# Fitting an antibody Fv to a loop flanked by charged helices

How do you grip a site made mostly of loop? This one, on the putative membrane protein insertion efficiency factor of Burkholderia vietnamiensis, mixed hydrophobic side chains with exposed backbone and charges of both signs. A binder had to cover the greasy parts without stranding polar groups. All structures and binding outcomes here were computed, not measured.

Target: MKTVLIALLRFYKVAVSPMLGDRCRFYPSCSDYAREAIQYHGAARGTYLAVRRVCRCHPFSAGGIDLVPPPNSDIRARGEADARSHRL

Starting Fv: VH: QITLKESGPTLVKPTQTLTLTCTFSGFSLSASYVMISWIRQPPGKALEWLASIDYRDVKFYNPSLKSRLTVTKDTSKNQVVLTMTNMDPVDTATYYCARVETTEFAYWGQGTLVTVSS VL: DIQMTQSPSSLSTSVGDRVTITCRASQDIGDTLAWYQQKPGKAPKLLIYDASSLASGVASRFSGSGSGTDFTFTISSLQPEDVATYFCQQGGSYSFTFGQGTKLEIK

Predicted complex (target, then binder):
């Protein structure tokens, strides 16, 4: 599943993005962010992260560095790991 | 567990070039969700971000210091190196390396005090 | 660059009191604000990210709120171990900037 979604996003980036003009104000770009989010977080959560990032990409945003959050398999400072283990 | 440690000289003379090394463990700079940054803090003063580098070798510099800064990496050694030219006594500070997660500095090294004096 | 203005510069209060520190950004940064605690001789420790989310392992007496340009950091009941300097940090641009800090002391 992830491989197919990543391939479709790469195709979009190569074939469509130059026609629209890549206007993302963030690093990584919205298309790169979406690919990485799906790669590291899976299709469901990765798509959620991607949509959230695209909603922030507007002309009045300052832009900036905004990295994909670390996957649950990596150590991170955010408190997201506890939510899964405590939902019983 | 994630650790970062700064190493390099603690005393530098004015006009000399400072080279600091950040050695980290518990993660690799091969993942695109990771960025390493250098931040300094003069004694009793605010933190000042200096430079950042990610796995793609994309680099970001504080615009006010950009002409003096170079950041590089050696992914195989888990190291990031900061070079700062033309040191001056006002550059006396504790220098930290830190791991960036999304938009914040989640993990910090212990810091190394660099004193610039004759 | 986005300037971060932090208030107050210092604060002296009693154990058990509620502490409030504010941070103002010179332009809209959404919720890309973090709060750090720094004790003397130590590196900063991340407490709050995304303006209001607690970092892993951080006590629940710490909280943050705000969005856009005005942000507030709160300690609901001050403990002796909370004596430190507190900083805000913006991540809404290609350069990171920090507030000047608030030194928190106990009377």
């Amino acid at each position: 599943m992830k491989t197919v979604l990543i391939a479709l996003l790469r195709f979009y980036k190569v074939a469509v993005s130059p026609m629209l003009g890549d206007r993302c104000r963030f690093y990584p770009s919205c298309s790169d962010y979406a690919r990485e989010a799906i790669q590291y977080h899976g299709a469901a959560r990765g798509t959620y992260l991607a949509v959230r990032r695209v909603c922030r990409c507007h002309p009045f945003s300052a832009g900036g560095i905004d990295l994909v959050p670390p996957p649950n398999s990596d150590i991170r400072a955010r408190g997201e790991a506890d939510a899964r283990s405590h939902r019983l | 567990q994630i650790t970062l440690k700064e190493s390099g000289p603690t005393l530098v003379k004015p006009t000399q070039t400072l080279t600091l090394t950040c050695t980290f463990s518990g993660f690799s700079l091969s993942a695109s969700y990771v960025m390493i940054s250098w931040i300094r803090q003069p004694p009793g003063k605010a933190l000042e971000w200096l430079a950042s580098i990610d796995y793609r070798d994309v680099k970001f510099y504080n615009p006010s210091l950009k002409s003096r800064l170079t950041v590089t990496k050696d992914t195989s050694k888990n190291q990031v190196v900061l070079t700062m030219t033309n040191m001056d006594p006002v550059d006396t500070a504790t220098y930290y390396c830190a791991r960036v997660e999304t938009t914040e500095f989640a993990y910090w090294g212990q810091g190394t005090l660099v004193t610039v004096s004759s | 660059d986005i300037q971060m203005t932090q208030s107050p510069s210092s604060l002296s209060t009693s154990v058990g009191d509620r502490v409030t520190i504010t941070c103002r950004a010179s332009q809209d940064i959404g919720d890309t604000l973090a709060w750090y605690q720094q004790k003397p001789g130590k590196a900063p420790k991340l407490l709050i990210y995304d303006a209001s989310s607690l970092a892993s392992g951080v006590a629940s007496r710490f909280s943050g709120s705000g969005s856009g340009t005005d942000f507030t950091f709160t300690i609901s009941s001050l403990q002796p171990e909370d004596v430190a300097t507190y900083f805000c940090q913006q991540g809404g641009s290609y350069s990171f900037t920090f507030g000047q800090g608030t030194k928190l002391e106990i009377k």

Numbering runs sequentially along each chain, not by an antibody scheme. The parent sequence means the best design up to that point.

## 1. Heavy-chain D54L, light-chain Y49I/S93T

Heavy-chain Asp54 hydrogen-bonded to target Tyr27. Light-chain Tyr49 lay against target Arg78, and light-chain Ser93 paired backbones with target Gly63 and Ile65. The mutant's predicted binding was judged equivalent to that of the parent sequence, which was retained.

The pose shifted: Leu54 touched target Tyr27 and Leu67, Ile49 met target Arg76, and Thr93 kept only the Ile65 bond. New packing may have offset lost hydrogen bonds.

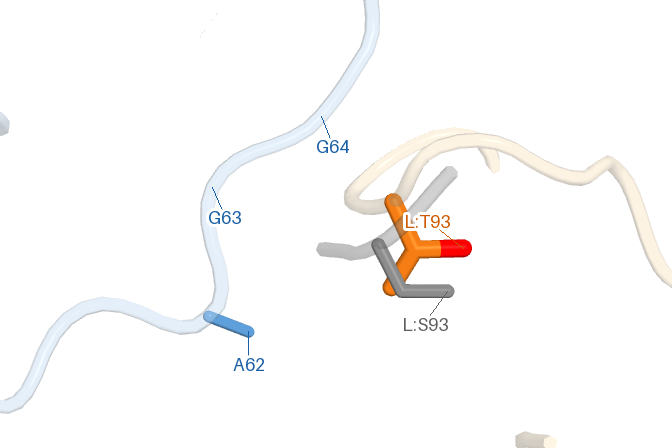
Light-chain S93T, old side chain gray and new orange, with target Ala62, Gly63 and Gly64 in blue. Dashes in these pictures mark polar contacts in a single prediction; the text goes by what most predictions agree on, which may be fewer bonds.

## 2. Heavy-chain I36V/F60L, light-chain G92A

Heavy-chain Ile36 had no stable contact, heavy-chain Phe60 rested on target Tyr27 and Ile65, and light-chain Gly92 grazed target Ala62 and Gly63. In the model, this looked like a worse binder than the parent sequence.

The mutant could not be placed reliably, so contacts offered no explanation.

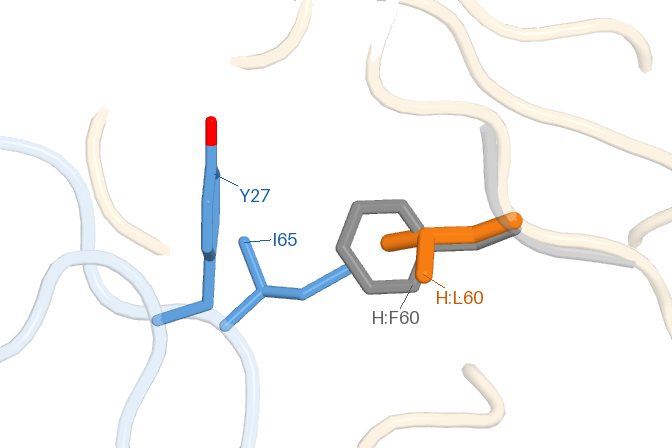
Heavy-chain F60L with target Tyr27 and Ile65.

## 3. Heavy-chain M35L/F60I, light-chain D50Q

Heavy-chain Met35 and Phe60 both touched target Ile65, along with target Leu67 and Tyr27 respectively. Light-chain Asp50 salt-bridged target Arg78. The mutant was predicted to engage less strongly than the parent sequence.

Its binding geometry was also uncertain. Two setbacks involving Phe60 suggested that the ring mattered, though neither isolated it.

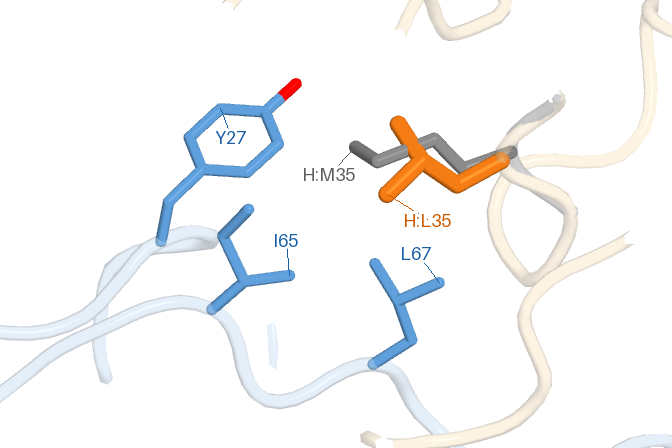
Heavy-chain M35L with target Tyr27, Ile65 and Leu67.

## 4. Heavy-chain S32G/T103S, light-chain Y94L

Heavy-chain Ser32 hydrogen-bonded to target Glu36, and heavy-chain Thr103 leaned on target Asp66. Light-chain Tyr94 covered target Arg25, Phe26, Tyr27, Gly64 and Ile65, bonding to the Arg25 and Tyr27 backbones. Computed binding strength was higher, and this became the parent sequence.

Gly32's backbone bonded to target Tyr40, Ser103 bonded to target Ile65's backbone, and heavy-chain Tyr55 picked up Glu36. Leu94 touched only Gly64. The new hydrogen bonds may have outweighed the lost tyrosine contacts, but no single change could be credited.

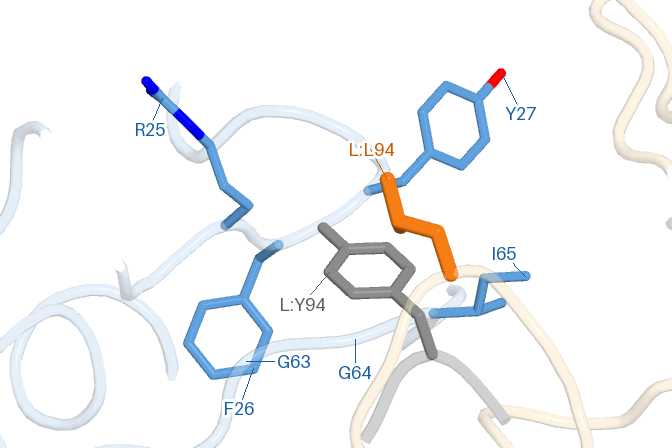
Light-chain Y94L with target Arg25 to Tyr27 and Gly63 to Ile65.

## 5. Heavy-chain R56K/F60L/S103T

Arg56 hydrogen-bonded to target Tyr27 and salt-bridged target Asp32, close to the like charge of target Arg35. Phe60 spanned target Tyr27 and Ile65, and Ser103 bonded to the latter's backbone. This combination was modelled as a looser binder than the parent sequence.

Lys56 paired with target Asp32 and Glu36, but Leu60 lost Tyr27, and Thr103 traded its hydrogen bond for contact with target Asp66. Either loss could have contributed.

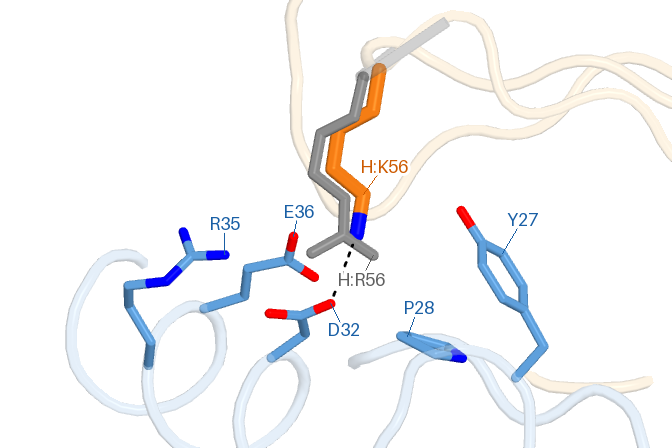
Heavy-chain R56K with target Tyr27, Asp32, Arg35 and Glu36.

## 6. Heavy-chain G32P/S103T/E104S

Gly32 and Ser103 hydrogen-bonded to target Tyr40 and Ile65 respectively, while Glu104 salt-bridged target Arg76. With these changes, the predicted hold probably loosened, so the parent sequence stayed.

Pro32 rested against Tyr40, Thr103 met target Asp66, and Ser104 hardly reached Arg76. Packing apparently failed to replace the polar bonds.

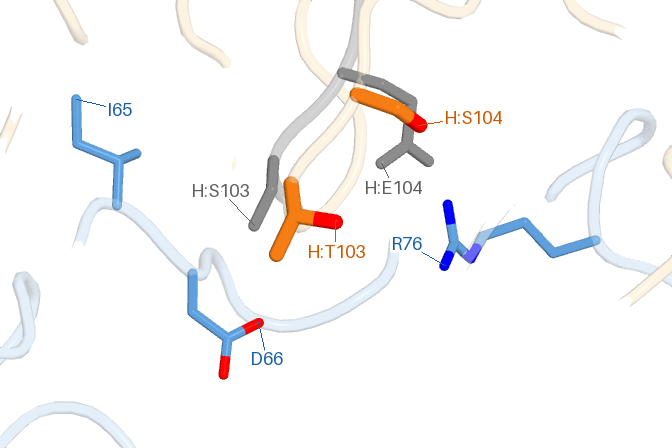
Heavy-chain S103T/E104S with target Ile65, Asp66 and Arg76.

## 7. Heavy-chain R56F, light-chain Y49D/G92M

Heavy-chain Arg56 engaged target Tyr27 and Asp32. Light-chain Tyr49 lay against target Ile75 and Arg76, and light-chain Gly92 skimmed target Ala62 to Gly64. Predicted binding was judged probably worse than for the parent sequence.

In a shifted pose, Met92 contacted Ala62 and Gly63, Phe56 made only glancing contact, and Asp49 had no lasting partner. Losing the Asp32 salt bridge and the tyrosine's packing plausibly cost more than methionine added.

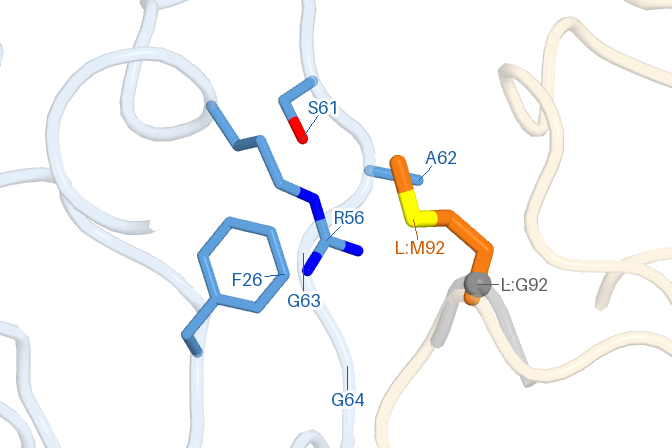
Light-chain G92M, with the old binder laid onto the new pose, beside target Phe26, Arg56 and Ser61 to Gly64.

## 8. Heavy-chain A31V/I36V, light-chain G91A

Heavy-chain Ala31 just reached target Tyr40, heavy-chain Ile36 had no stable contact, and light-chain Gly91 brushed target Gly63 to Ile65. The mutant looked like a better binder in the model and became the parent sequence.

Val31 packed against Tyr40, Ala91 paired backbones with Ile65, and Val36 stayed out of contact. Alanine is less flexible than glycine and may have steadied that pairing, although its share of the gain was unresolved.

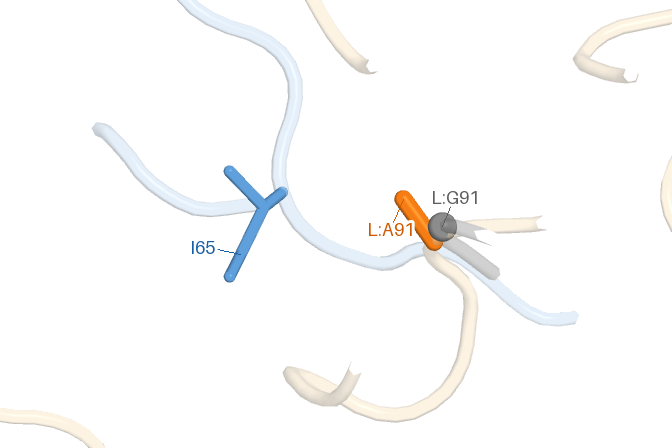
Light-chain G91A with target Ile65.

## 9. Light-chain T32M

Thr32 only grazed target Arg56. The mutant was predicted to engage about as strongly as the parent sequence and was not kept.

Met32 reached target Phe26, Arg56, Gly64 and Asp66, but heavy-chain contacts with target Tyr40, Ser73 and Arg76 were lost, perhaps cancelling the benefit.

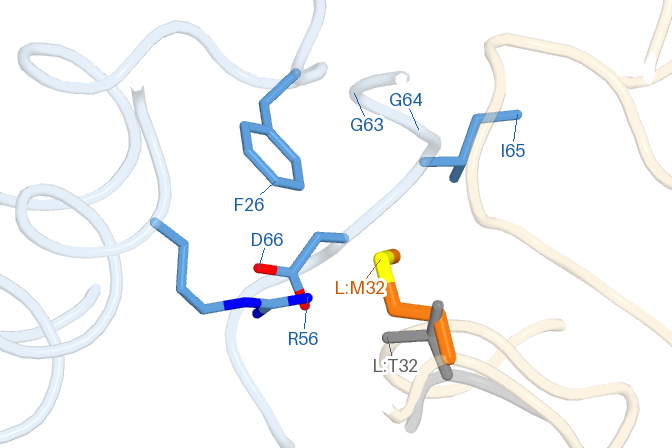
Light-chain T32M with target Phe26, Arg56 and Gly63 to Asp66.

## 10. Heavy-chain S103T/E104S, light-chain G30D

Heavy-chain Ser103 bonded to target Ile65's backbone and heavy-chain Glu104 paired with target Arg76, while light-chain Gly30 had no regular partner. Computed binding strength was lower than for the parent sequence.

Asp30 gained a salt bridge to target Arg56, but Thr103 moved to target Asp66 and Ser104 disengaged. As in mutant 6, losing those heavy-chain bonds was the likely cost.

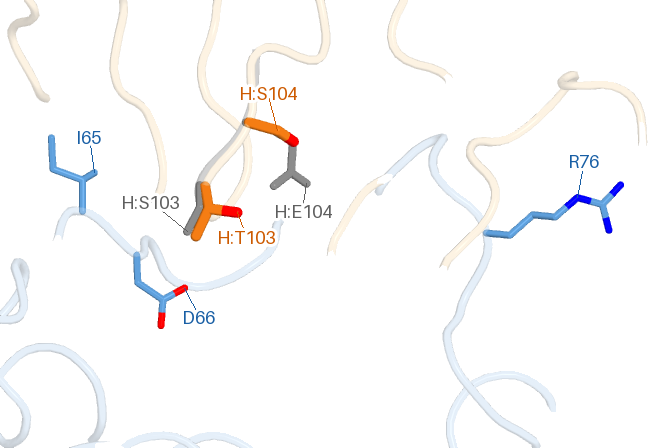
Heavy-chain S103T/E104S with target Ile65, Asp66 and Arg76.

## 11. Light-chain G30D

Gly30, which lacked a consistent contact, was now changed alone. The result was modelled as about as tight a binder as the parent sequence, which stayed.

The bridge to target Arg56 formed again without net benefit, possibly because exposed charges are already well solvated. This pointed to S103T/E104S as the liability in mutant 10.

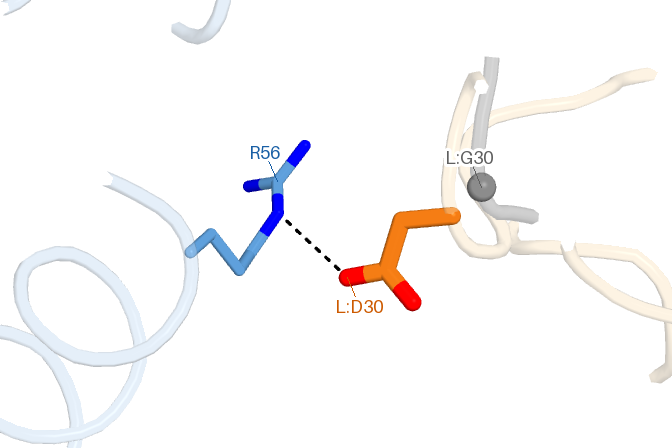
Light-chain G30D with target Arg56.

## 12. Heavy-chain R56K

Heavy-chain Arg56 touched and salt-bridged target Asp32 while sitting near target Arg35. With lysine there, the predicted hold tightened slightly, making this the parent sequence.

Lys56 lost the bridge and remained near Arg35, while light-chain Gln27 gained contact with target Ala62. These contacts did not readily explain the gain, but the result suggested that F60L/S103T had hurt mutant 5.

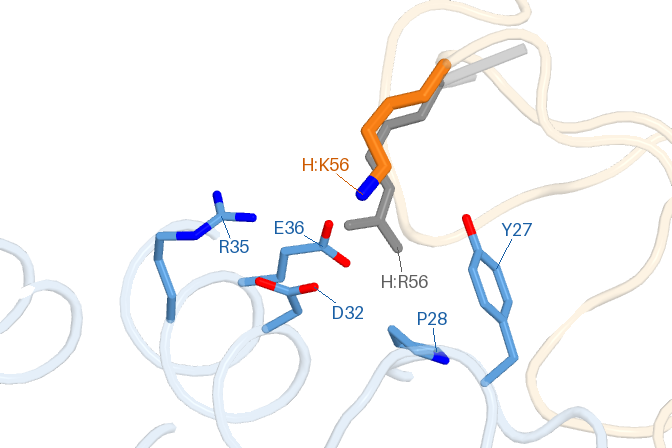
Heavy-chain R56K with target Tyr27, Asp32, Arg35 and Glu36.

## 13. Light-chain G30D/T32M/S52D

Gly30 and Ser52 had no stable contacts, and Thr32 brushed target Arg56. Predicted binding was judged equivalent, leaving the parent sequence in place.

Asp30 grazed target Ala62, Met32 covered target Phe26, Gly64 and Asp66, and Asp52 salt-bridged target Arg87. However, heavy-chain Met35 and Phe60 lost target Ile65, so gains at the rim may have been paid for in the centre.

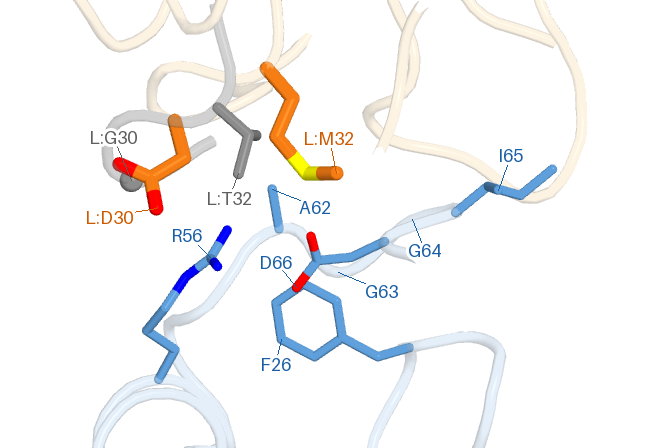
Light-chain G30D/T32M with target Phe26, Arg56 and Ala62 to Asp66.

## 14. Heavy-chain G32Y/Y33L, light-chain G92Q

Heavy-chain Gly32 bonded to target Tyr40, and heavy-chain Tyr33 lay against target Tyr40, Pro70 and Pro71. Light-chain Gly92 skimmed target Ala62 to Gly64. In the model, this looked like a far worse binder than the parent sequence.

Tyr32 lost the bond and scarcely reached Pro70, while Leu33 touched target Tyr40 and Val68 but neither proline. Gln92 added packing and a bond to Gly63's backbone. Aromatic rings stack well on proline, so removing Tyr33 was a plausible cause, though not an isolated one.

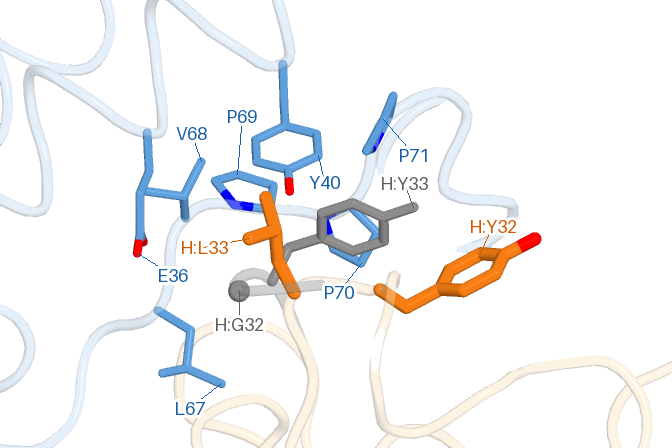
Heavy-chain G32Y/Y33L with target Glu36, Tyr40 and Leu67 to Pro71.

## What the predictions favored

Mutant 12 was the best overall, carrying heavy-chain A31V/S32G/I36V/R56K/T103S and light-chain G91A/Y94L. It was predicted to bind far better than the starting Fv, with moderate confidence in its interface.

Final Fv: VH: QITLKESGPTLVKPTQTLTLTCTFSGFSLSVGYVMVSWIRQPPGKALEWLASIDYKDVKFYNPSLKSRLTVTKDTSKNQVVLTMTNMDPVDTATYYCARVETSEFAYWGQGTLVTVSS VL: DIQMTQSPSSLSTSVGDRVTITCRASQDIGDTLAWYQQKPGKAPKLLIYDASSLASGVASRFSGSGSGTDFTFTISSLQPEDVATYFCQQAGSLSFTFGQGTKLEIK

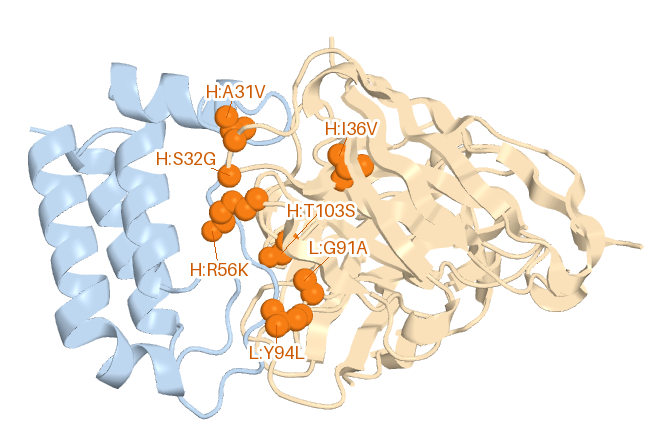
The final complex, target pale blue and binder pale orange, with side chains that differ from the start as orange spheres.

The predictions favored hydrophobic cover for target Tyr27, Ile65 and Leu67, supplied by heavy-chain Met35 and Phe60 and light-chain Leu94 and Phe96. Small residues bonded to the target loop's backbone: heavy-chain Ser103 and light-chain Ala91 at Ile65, and heavy-chain Thr102 at Leu67. Around target Tyr40 and the prolines, the preferred heavy-chain arrangement was a compact hydrophobe at 31, glycine at 32 and an aromatic ring at 33. Target Arg76 was met by two acids, heavy-chain Glu104 and light-chain Asp50.

The predictions argued against aliphatic replacements for heavy-chain Phe60 or Tyr33, against heavy-chain S103T/E104S, and against enlarging heavy-chain Gly32 or light-chain Gly92, although all these warnings came from combined changes. Extra light-chain salt bridges or packing at the rim brought no predicted gain, so preserving the central packing and backbone bonds looked like the better priority.